Scientist: The target is a ferrous iron transporter FeoA-like domain-containing protein.

Target sequence: MKTLKDVKCGESVKVVKLHGQGAIKRRFMDMGITKGTEVYIRKVAPLGDPVEINVRGYELSLRKEDALMIEVD

Starting nanobody: QVQLQESGGGLVQAGGSLRLSCAASGRIDSTYSMGWFRQAPGKEREFVAAIYLRDGNTYDADSVKGRFAISRDNAKNTVYLQMNSLKPEDTAVYYCAALDFSVITTDARFYDYWGQGTQVTVSS

Predicted complex (target, then binder):
Amino acid sequence: MKTLKDVKCGESVKVVKLHGQGAIKRRFMDMGITKGTEVYIRKVAPLGDPVEINVRGYELSLRKEDALMIEVD
Amino acid sequence: QVQLQESGGGLVQAGGSLRLSCAASGRIDSTYSMGWFRQAPGKEREFVAAIYLRDGNTYDADSVKGRFAISRDNAKNTVYLQMNSLKPEDTAVYYCAALDFSVITTDARFYDYWGQGTQVTVSS
């Protein structure tokens, strides 16, 4: 399974599935982390956490544990 | 319930510095992110900078990178914005915001709590 954590800086991918459950998953879905959404990896901090991405015209900084739950193609 | 109170705004000449403070009270913990937005007359709220409360990692807008620095004091539940090399275009109401989620976003719509704002005016 390829996740957002596996994507290199400067690449774009599409979301296949957001894993997990509950309020955290819902918040990410509200922020546009949904199937078919294109995500661009802007920057990855030292040690791989946090990860800065662009999605739907705005930017998110995500923690590594959350990036691991976002399956991509 | 979280309440946010900004302080430290004022009038300053171009090239000067100000330090804004945001005191948080209520049920706030390390899972939150906190940050600053600003709004100039006739414009949309613009992301300035934010910080993860759990470990102090930050994210700064390109427009202020190198001039502004966000920091925290966990002992007081307070976040600071140090603003250096101020320019007239930095003139705005500065709002503290908090997100009950360990994410930083540049989109103001996702922040759960907001302060009342503090005016910063930079004269040329």

Colleague: All the structures and binding effects we discuss are computed predictions, not measurements.

Scientist: Numbering sequentially along each chain, take L99R in the nanobody's CDR3. Leu99 only grazes the target's Arg27 and Met31. Is the mutant predicted to bind more strongly, more weakly, or the same?

Colleague: More weakly, so the starting design remains the incumbent. Arg99 rests against Met31, but the binder's Tyr52 loses its contact with the target's Pro50 and its hydrogen bonds to Ser61. A long, positive side chain near Arg27 may unsettle the fit.

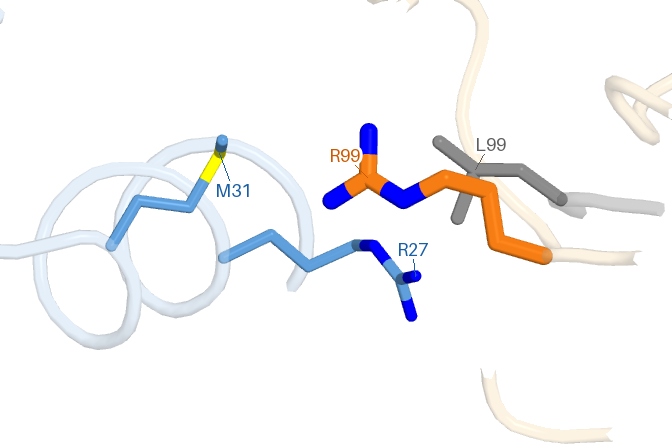
L99R beside the target's Arg27 and Met31, with the old side chain gray, the new one orange and target residues blue. The close-ups each come from a single predicted structure, whose polar contacts are dashed; the description keeps to bonds found in a majority of the models.

Scientist: Ser102, in CDR3, lightly brushes the target's Arg63 and Asp66. True or false: S102D is expected to favor binding.

Colleague: False; predicted binding is about the same, and the incumbent stays. Asp102 forms a salt bridge with Arg63 but also comes close to the target's Glu65, so attraction and repulsion may cancel.

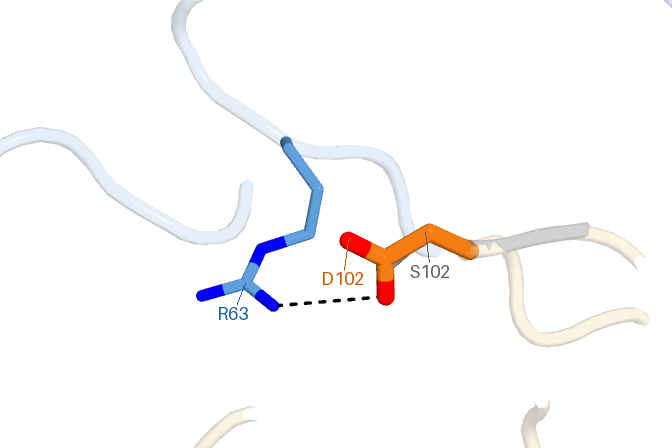
S102D with the target's Arg63.

Scientist: Would S102A, at that same lightly touching serine, disrupt binding in the model?

Colleague: Yes, predicted binding weakens, so we keep serine. Ala102 brushes Arg63 and Asp66 just as Ser102 does, and the contacts don't explain the loss.

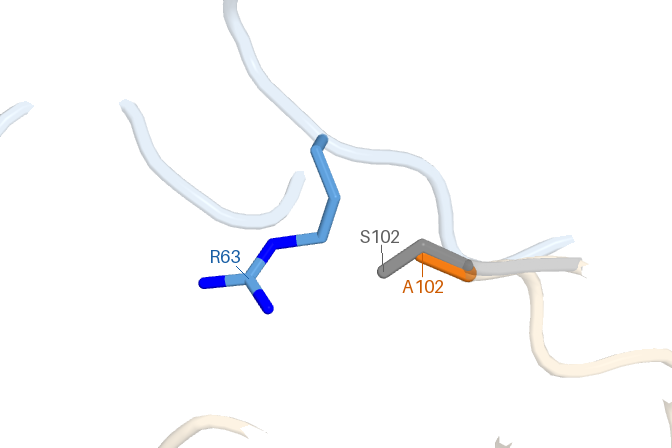
S102A with the target's Arg63.

Scientist: Ile104 in CDR3 makes a backbone-to-backbone hydrogen bond with Ser61, on a target strand. Is predicted binding weaker or stronger with I104N?

Colleague: Much weaker, and isoleucine stays. The model cannot place this design on the target reliably, so there are no new contacts to read. Isoleucine branches at its beta carbon and favors an extended backbone, which asparagine may support less well.

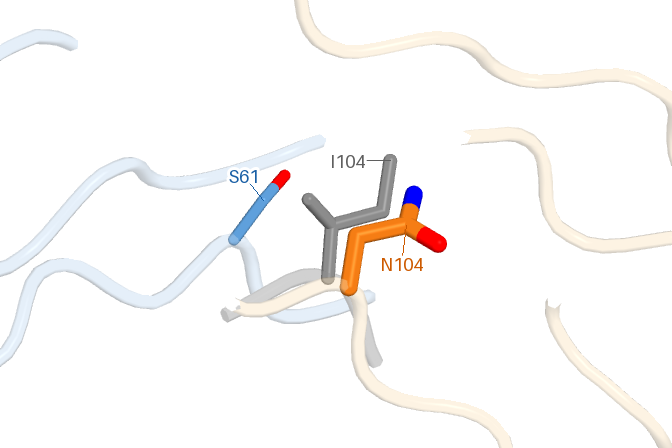
I104N with the target's Ser61.

Scientist: Thr106 in CDR3 hydrogen-bonds to the backbone of the target's Glu59, partly through its own backbone. Where does the prediction put T106Y: stronger, weaker or unchanged?

Colleague: Far weaker, with no trustworthy bound structure, so the incumbent stands. Threonine is compact and suits strand pairing. Tyrosine also has a hydroxyl, but at the end of a large ring that probably cannot fit the same arrangement.

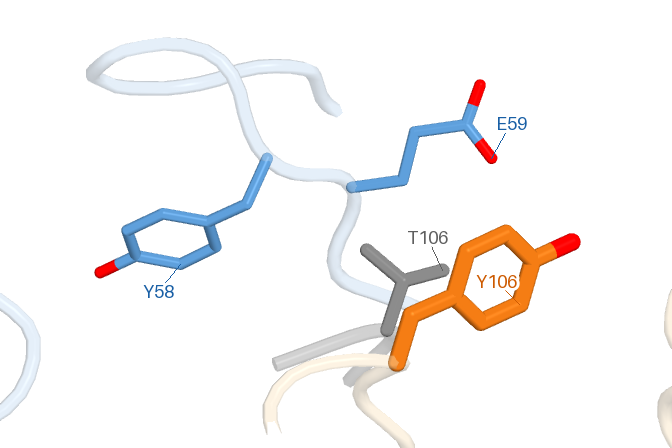
T106Y with the target's Tyr58 and Glu59.

Scientist: Back to Ile104 and its backbone bond with the target's Ser61. True or false: the model favors I104Y over the incumbent.

Colleague: False; predicted binding falls sharply, and the mutation is dropped. No dependable binding arrangement emerges. The ring may crowd its surroundings or shift the backbone away from Ser61.

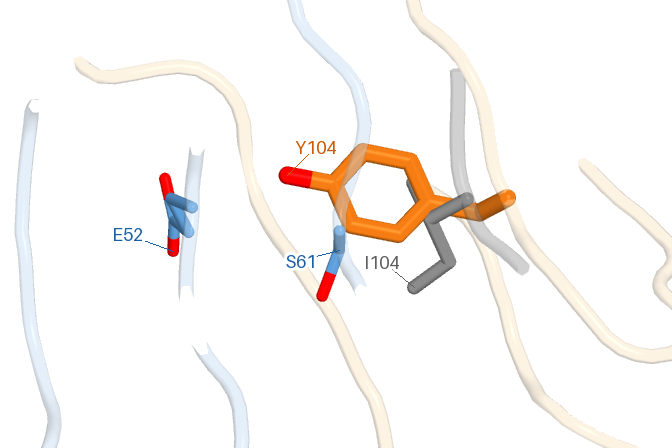
I104Y with the target's Glu52 and Ser61.

Scientist: Would I104H be expected to disrupt binding, at that same position paired with Ser61?

Colleague: Yes, severely, and again the model finds no convincing placement. We keep Ile104. Asparagine, tyrosine and histidine differ in size, but all add polar groups and lack beta branching. I infer that side-chain shape and hydrophobicity matter here, even though the visible bond belongs to the backbone.

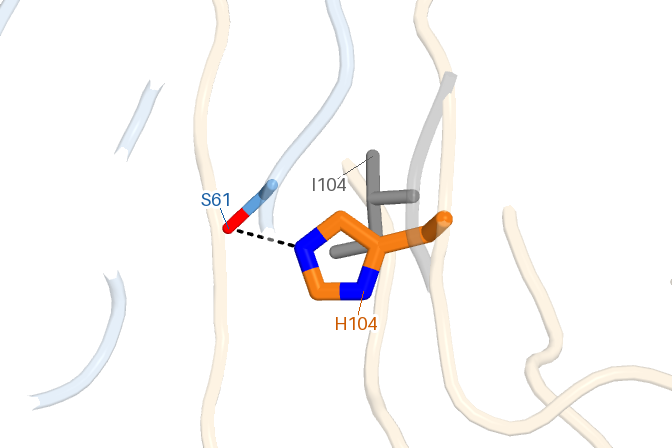
I104H with the target's Ser61.

Scientist: In CDR2, Asn57 lies against Pro50 in a target loop. Weaker or stronger in the prediction: the binder with N57I?

Colleague: Stronger, and this design becomes the incumbent. Ile57 keeps the Pro50 contact, and a hydrocarbon side chain plausibly suits proline's nonpolar ring better than an amide does. The binder's Asp55 also no longer sits close to the target's Asp49, which may ease repulsion.

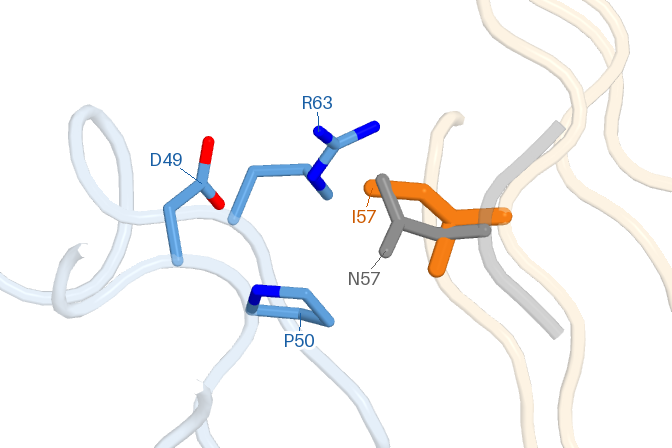
N57I with the target's Asp49, Pro50 and Arg63.

Scientist: Thr105 in CDR3 hydrogen-bonds to the backbone of the target's Glu59 and leans on Leu60. Do you sort T105V as a predicted gain, a loss or no change?

Colleague: A gain, so Val105 joins Ile57 in the incumbent. The hydrogen bond goes, but valine contacts the target's Tyr58 as well as Leu60, and the binder's Thr106 now settles against Glu59. Swapping a hydroxyl for a methyl preserves the branched shape and probably suits these hydrophobic neighbors.

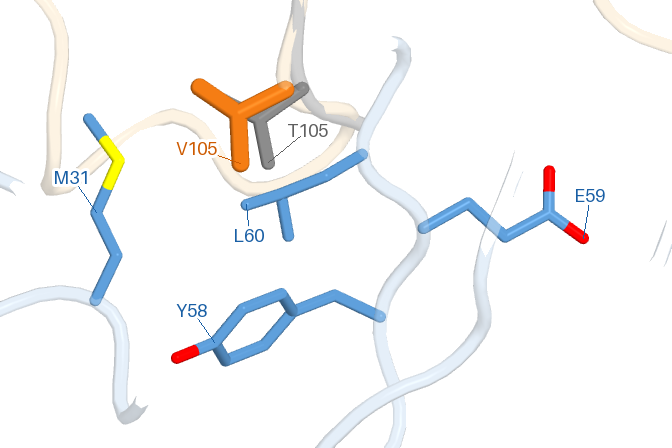
T105V with the target's Met31, Tyr58, Glu59 and Leu60.

Scientist: In this incumbent, Ser102 still just skims the target's Arg63 and Asp66. True or false: S102D now improves predicted binding.

Colleague: False; it is essentially unaffected, and serine stays. Asp102 again pairs with Arg63 while approaching Glu65. The same apparent trade-off turns up in both backgrounds, so a new salt bridge has to be judged along with the charges around it.

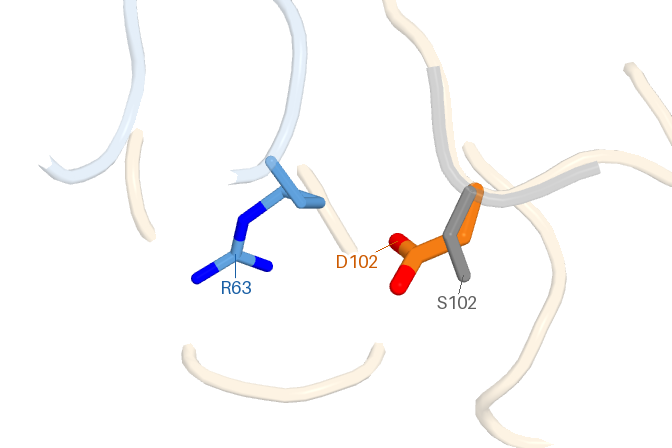
S102D in the updated binder, with the target's Arg63.

Scientist: Phe101 in CDR3 sits against the target's helical residues Ile24, Arg27, Phe28 and Met31. Would F101M disrupt modelled binding?

Colleague: No, it enhances predicted binding, and the incumbent now carries Met101 too. Methionine keeps Ile24, Arg27 and Phe28 while giving up Met31, and the binder's Tyr59 gains contact with the target's Ser61. A flexible hydrophobic chain may follow the helix surface more comfortably than a rigid ring.

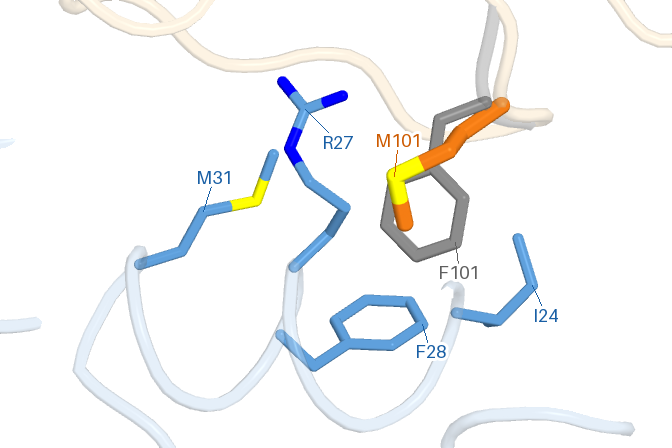
F101M with the target's Ile24, Arg27, Phe28 and Met31.

Scientist: Leu99 makes only glancing contact with the target's Arg27 and Met31. Is the binder with L99I computed to be weaker or stronger?

Colleague: Neither, so leucine stays. Ile99 is just as peripheral. The binder's Val103 loses contact with the target's Met31 and Leu60, and its Tyr59 with Ser61, at no evident net cost. Position 99 seems to accept a similar hydrophobic residue more readily than arginine.

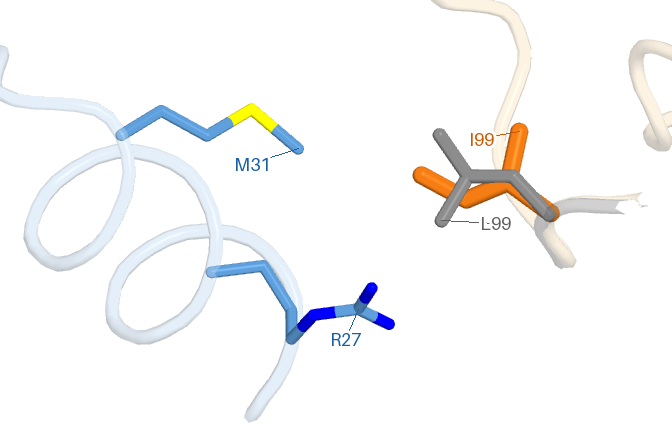
L99I with the target's Arg27 and Met31.

Scientist: Asp55 in CDR2 forms a salt bridge with the target's Arg63. Which bin does the prediction give D55M: stronger, weaker or no change?

Colleague: Weaker by a wide margin, so we retain Asp55. Met55 lies against Arg63 but cannot pair with its charge. The binder's Arg54 also loses contact with Arg63, and its Val103 trades the target's Met31 and Leu60 for Leu62. The aspartate probably anchors this loop, and may offset the positive charge of those neighboring arginines.

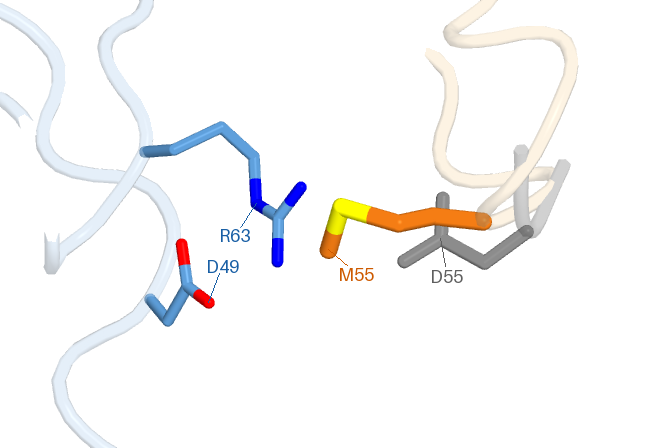
D55M with the target's Asp49 and Arg63.

Scientist: Consider S102L, replacing the serine at the fringe of the target's Arg63 and Asp66. True or false: it should favor binding in the model.

Colleague: False; predicted binding hardly moves, and the incumbent holds. Leu102 still only skims those residues, so its extra bulk seems to find little to cover. Since leucine is tolerated, a missing hydroxyl alone is a poor explanation for the alanine result.

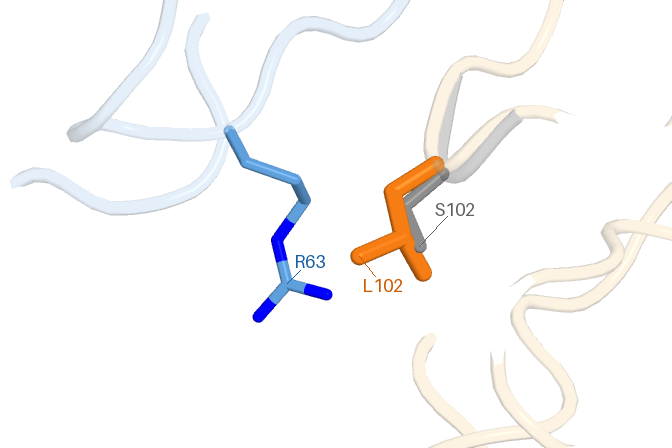
S102L with the target's Arg63.

Scientist: Tyr52 in CDR2 hydrogen-bonds to the target's Ser61, including its backbone, and rests on Ser61 and Arg63. Would Y52F be predicted to disrupt binding?

Colleague: No, it looks undisturbed, though without a gain we keep tyrosine. Phe52 loses the hydrogen bonds but contacts Pro50 along with Ser61 and Arg63. The binder's framework Asp62 also gains a salt bridge with the target's Arg42. Either the ring does most of the work, or the new contacts compensate.

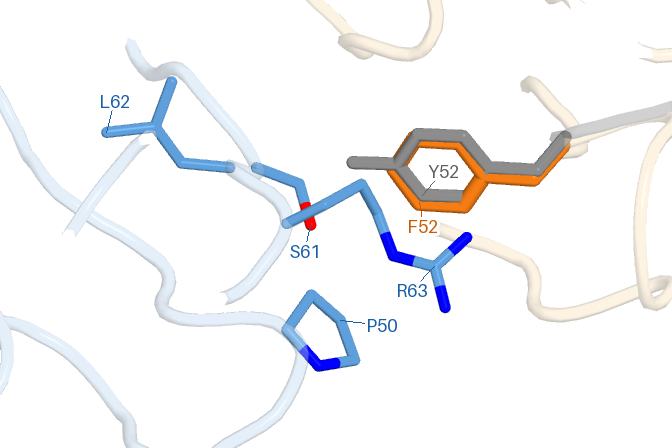
Y52F with the target's Pro50, Ser61, Leu62 and Arg63.

Scientist: Val105 nestles against the target's Tyr58 and Leu60. Is binding expected to be weaker or stronger with V105K?

Colleague: Much weaker, and valine stays. The model gives no reliable complex. Lysine probably brings too much length and a charge into a hydrophobic spot, in the middle of the stretch that pairs with the target's strand. That fits valine being preferred over threonine here.

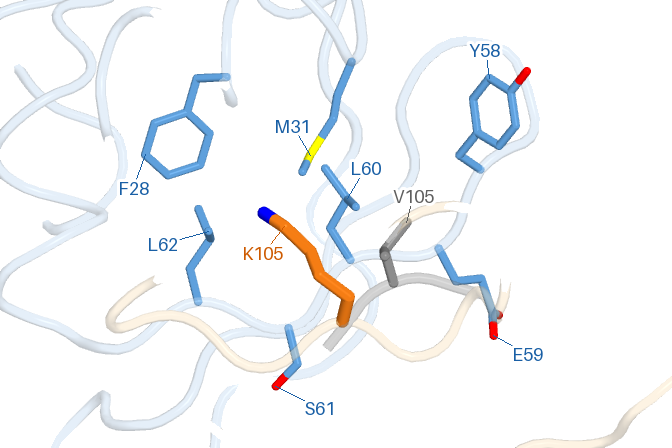
V105K with the target's Phe28, Met31 and Tyr58 through Leu62.

Scientist: Arg54 in CDR2 forms a salt bridge with the target's Glu65 and touches Arg63, despite their like charges. Is R54K a predicted gain, a loss or no change?

Colleague: No real change, so the incumbent keeps arginine. Lys54 preserves the Glu65 bridge and loses both the contact with Arg63 and the nearby repulsion, which may roughly balance.

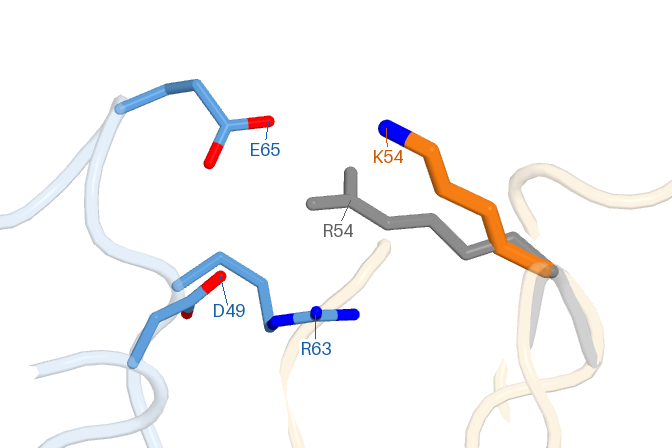
R54K with the target's Asp49, Arg63 and Glu65.

Scientist: R54M removes the charge from the residue that bridges to Glu65 and lies against Arg63. True or false: predicted binding benefits.

Colleague: False; it stays about level, and Arg54 remains. Met54 has no salt bridge and only brushes Arg63. The positive charge seems to offer little net benefit, perhaps because attraction to Glu65 comes with repulsion from Arg63. Compare neighboring position 55, where methionine carries a large predicted cost.

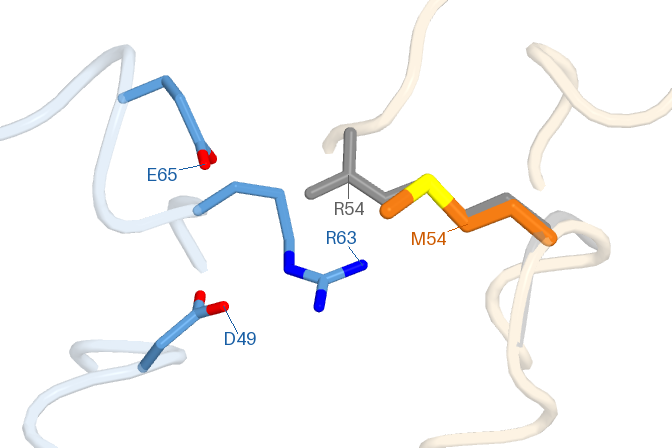
R54M with the target's Asp49, Arg63 and Glu65.

Scientist: Which design comes out best overall?

Colleague: The one with N57I+T105V+F101M. It is predicted to bind far better than the starting nanobody, and its interface is modelled with confidence.

Final sequence: QVQLQESGGGLVQAGGSLRLSCAASGRIDSTYSMGWFRQAPGKEREFVAAIYLRDGITYDADSVKGRFAISRDNAKNTVYLQMNSLKPEDTAVYYCAALDMSVIVTDARFYDYWGQGTQVTVSS

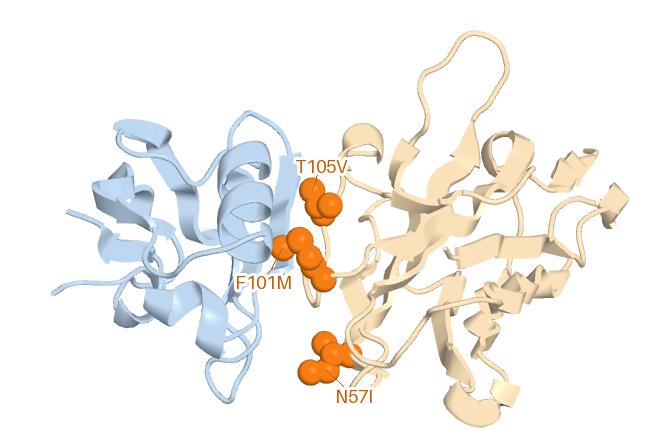
The whole final complex, with the target pale blue, the binder pale orange and side chains that differ from the start shown as orange spheres.

Scientist: So what does this target want from a binder?

Colleague: The predictions favor a CDR3 that runs alongside the target's strand, with backbone bonds from the binder's Ile104 to Ser61 and from Thr106 to Glu59. They prefer compact, beta-branched side chains throughout that stretch: isoleucine at 104, valine at 105 against the target's Tyr58 and Leu60, and threonine at 106.

They also favor flexible methionine at binder position 101, against the helix bearing Ile24, Arg27 and Phe28. In CDR2, they favor hydrophobic isoleucine at 57 over the target's Pro50, and aspartate at 55 paired with its Arg63. Either tyrosine or phenylalanine serves at 52. The binder's Tyr59, Val103, Asp107, Phe110 and Asp112 also make modelled contacts, but no mutation here tests their importance.

Scientist: And what should a designer avoid?

Colleague: The predictions argue most strongly against polar or aromatic replacements for Ile104, a long charged chain at 105, a bulky ring at 106, and giving up the Asp55 salt bridge. They also disfavor arginine at 99 and alanine at 102. Position 54 is tolerant, and aspartate or leucine at 102 brings no predicted gain. Around the target's Arg63 and Glu65, where opposite charges sit together, an extra salt bridge is not enough to expect tighter binding.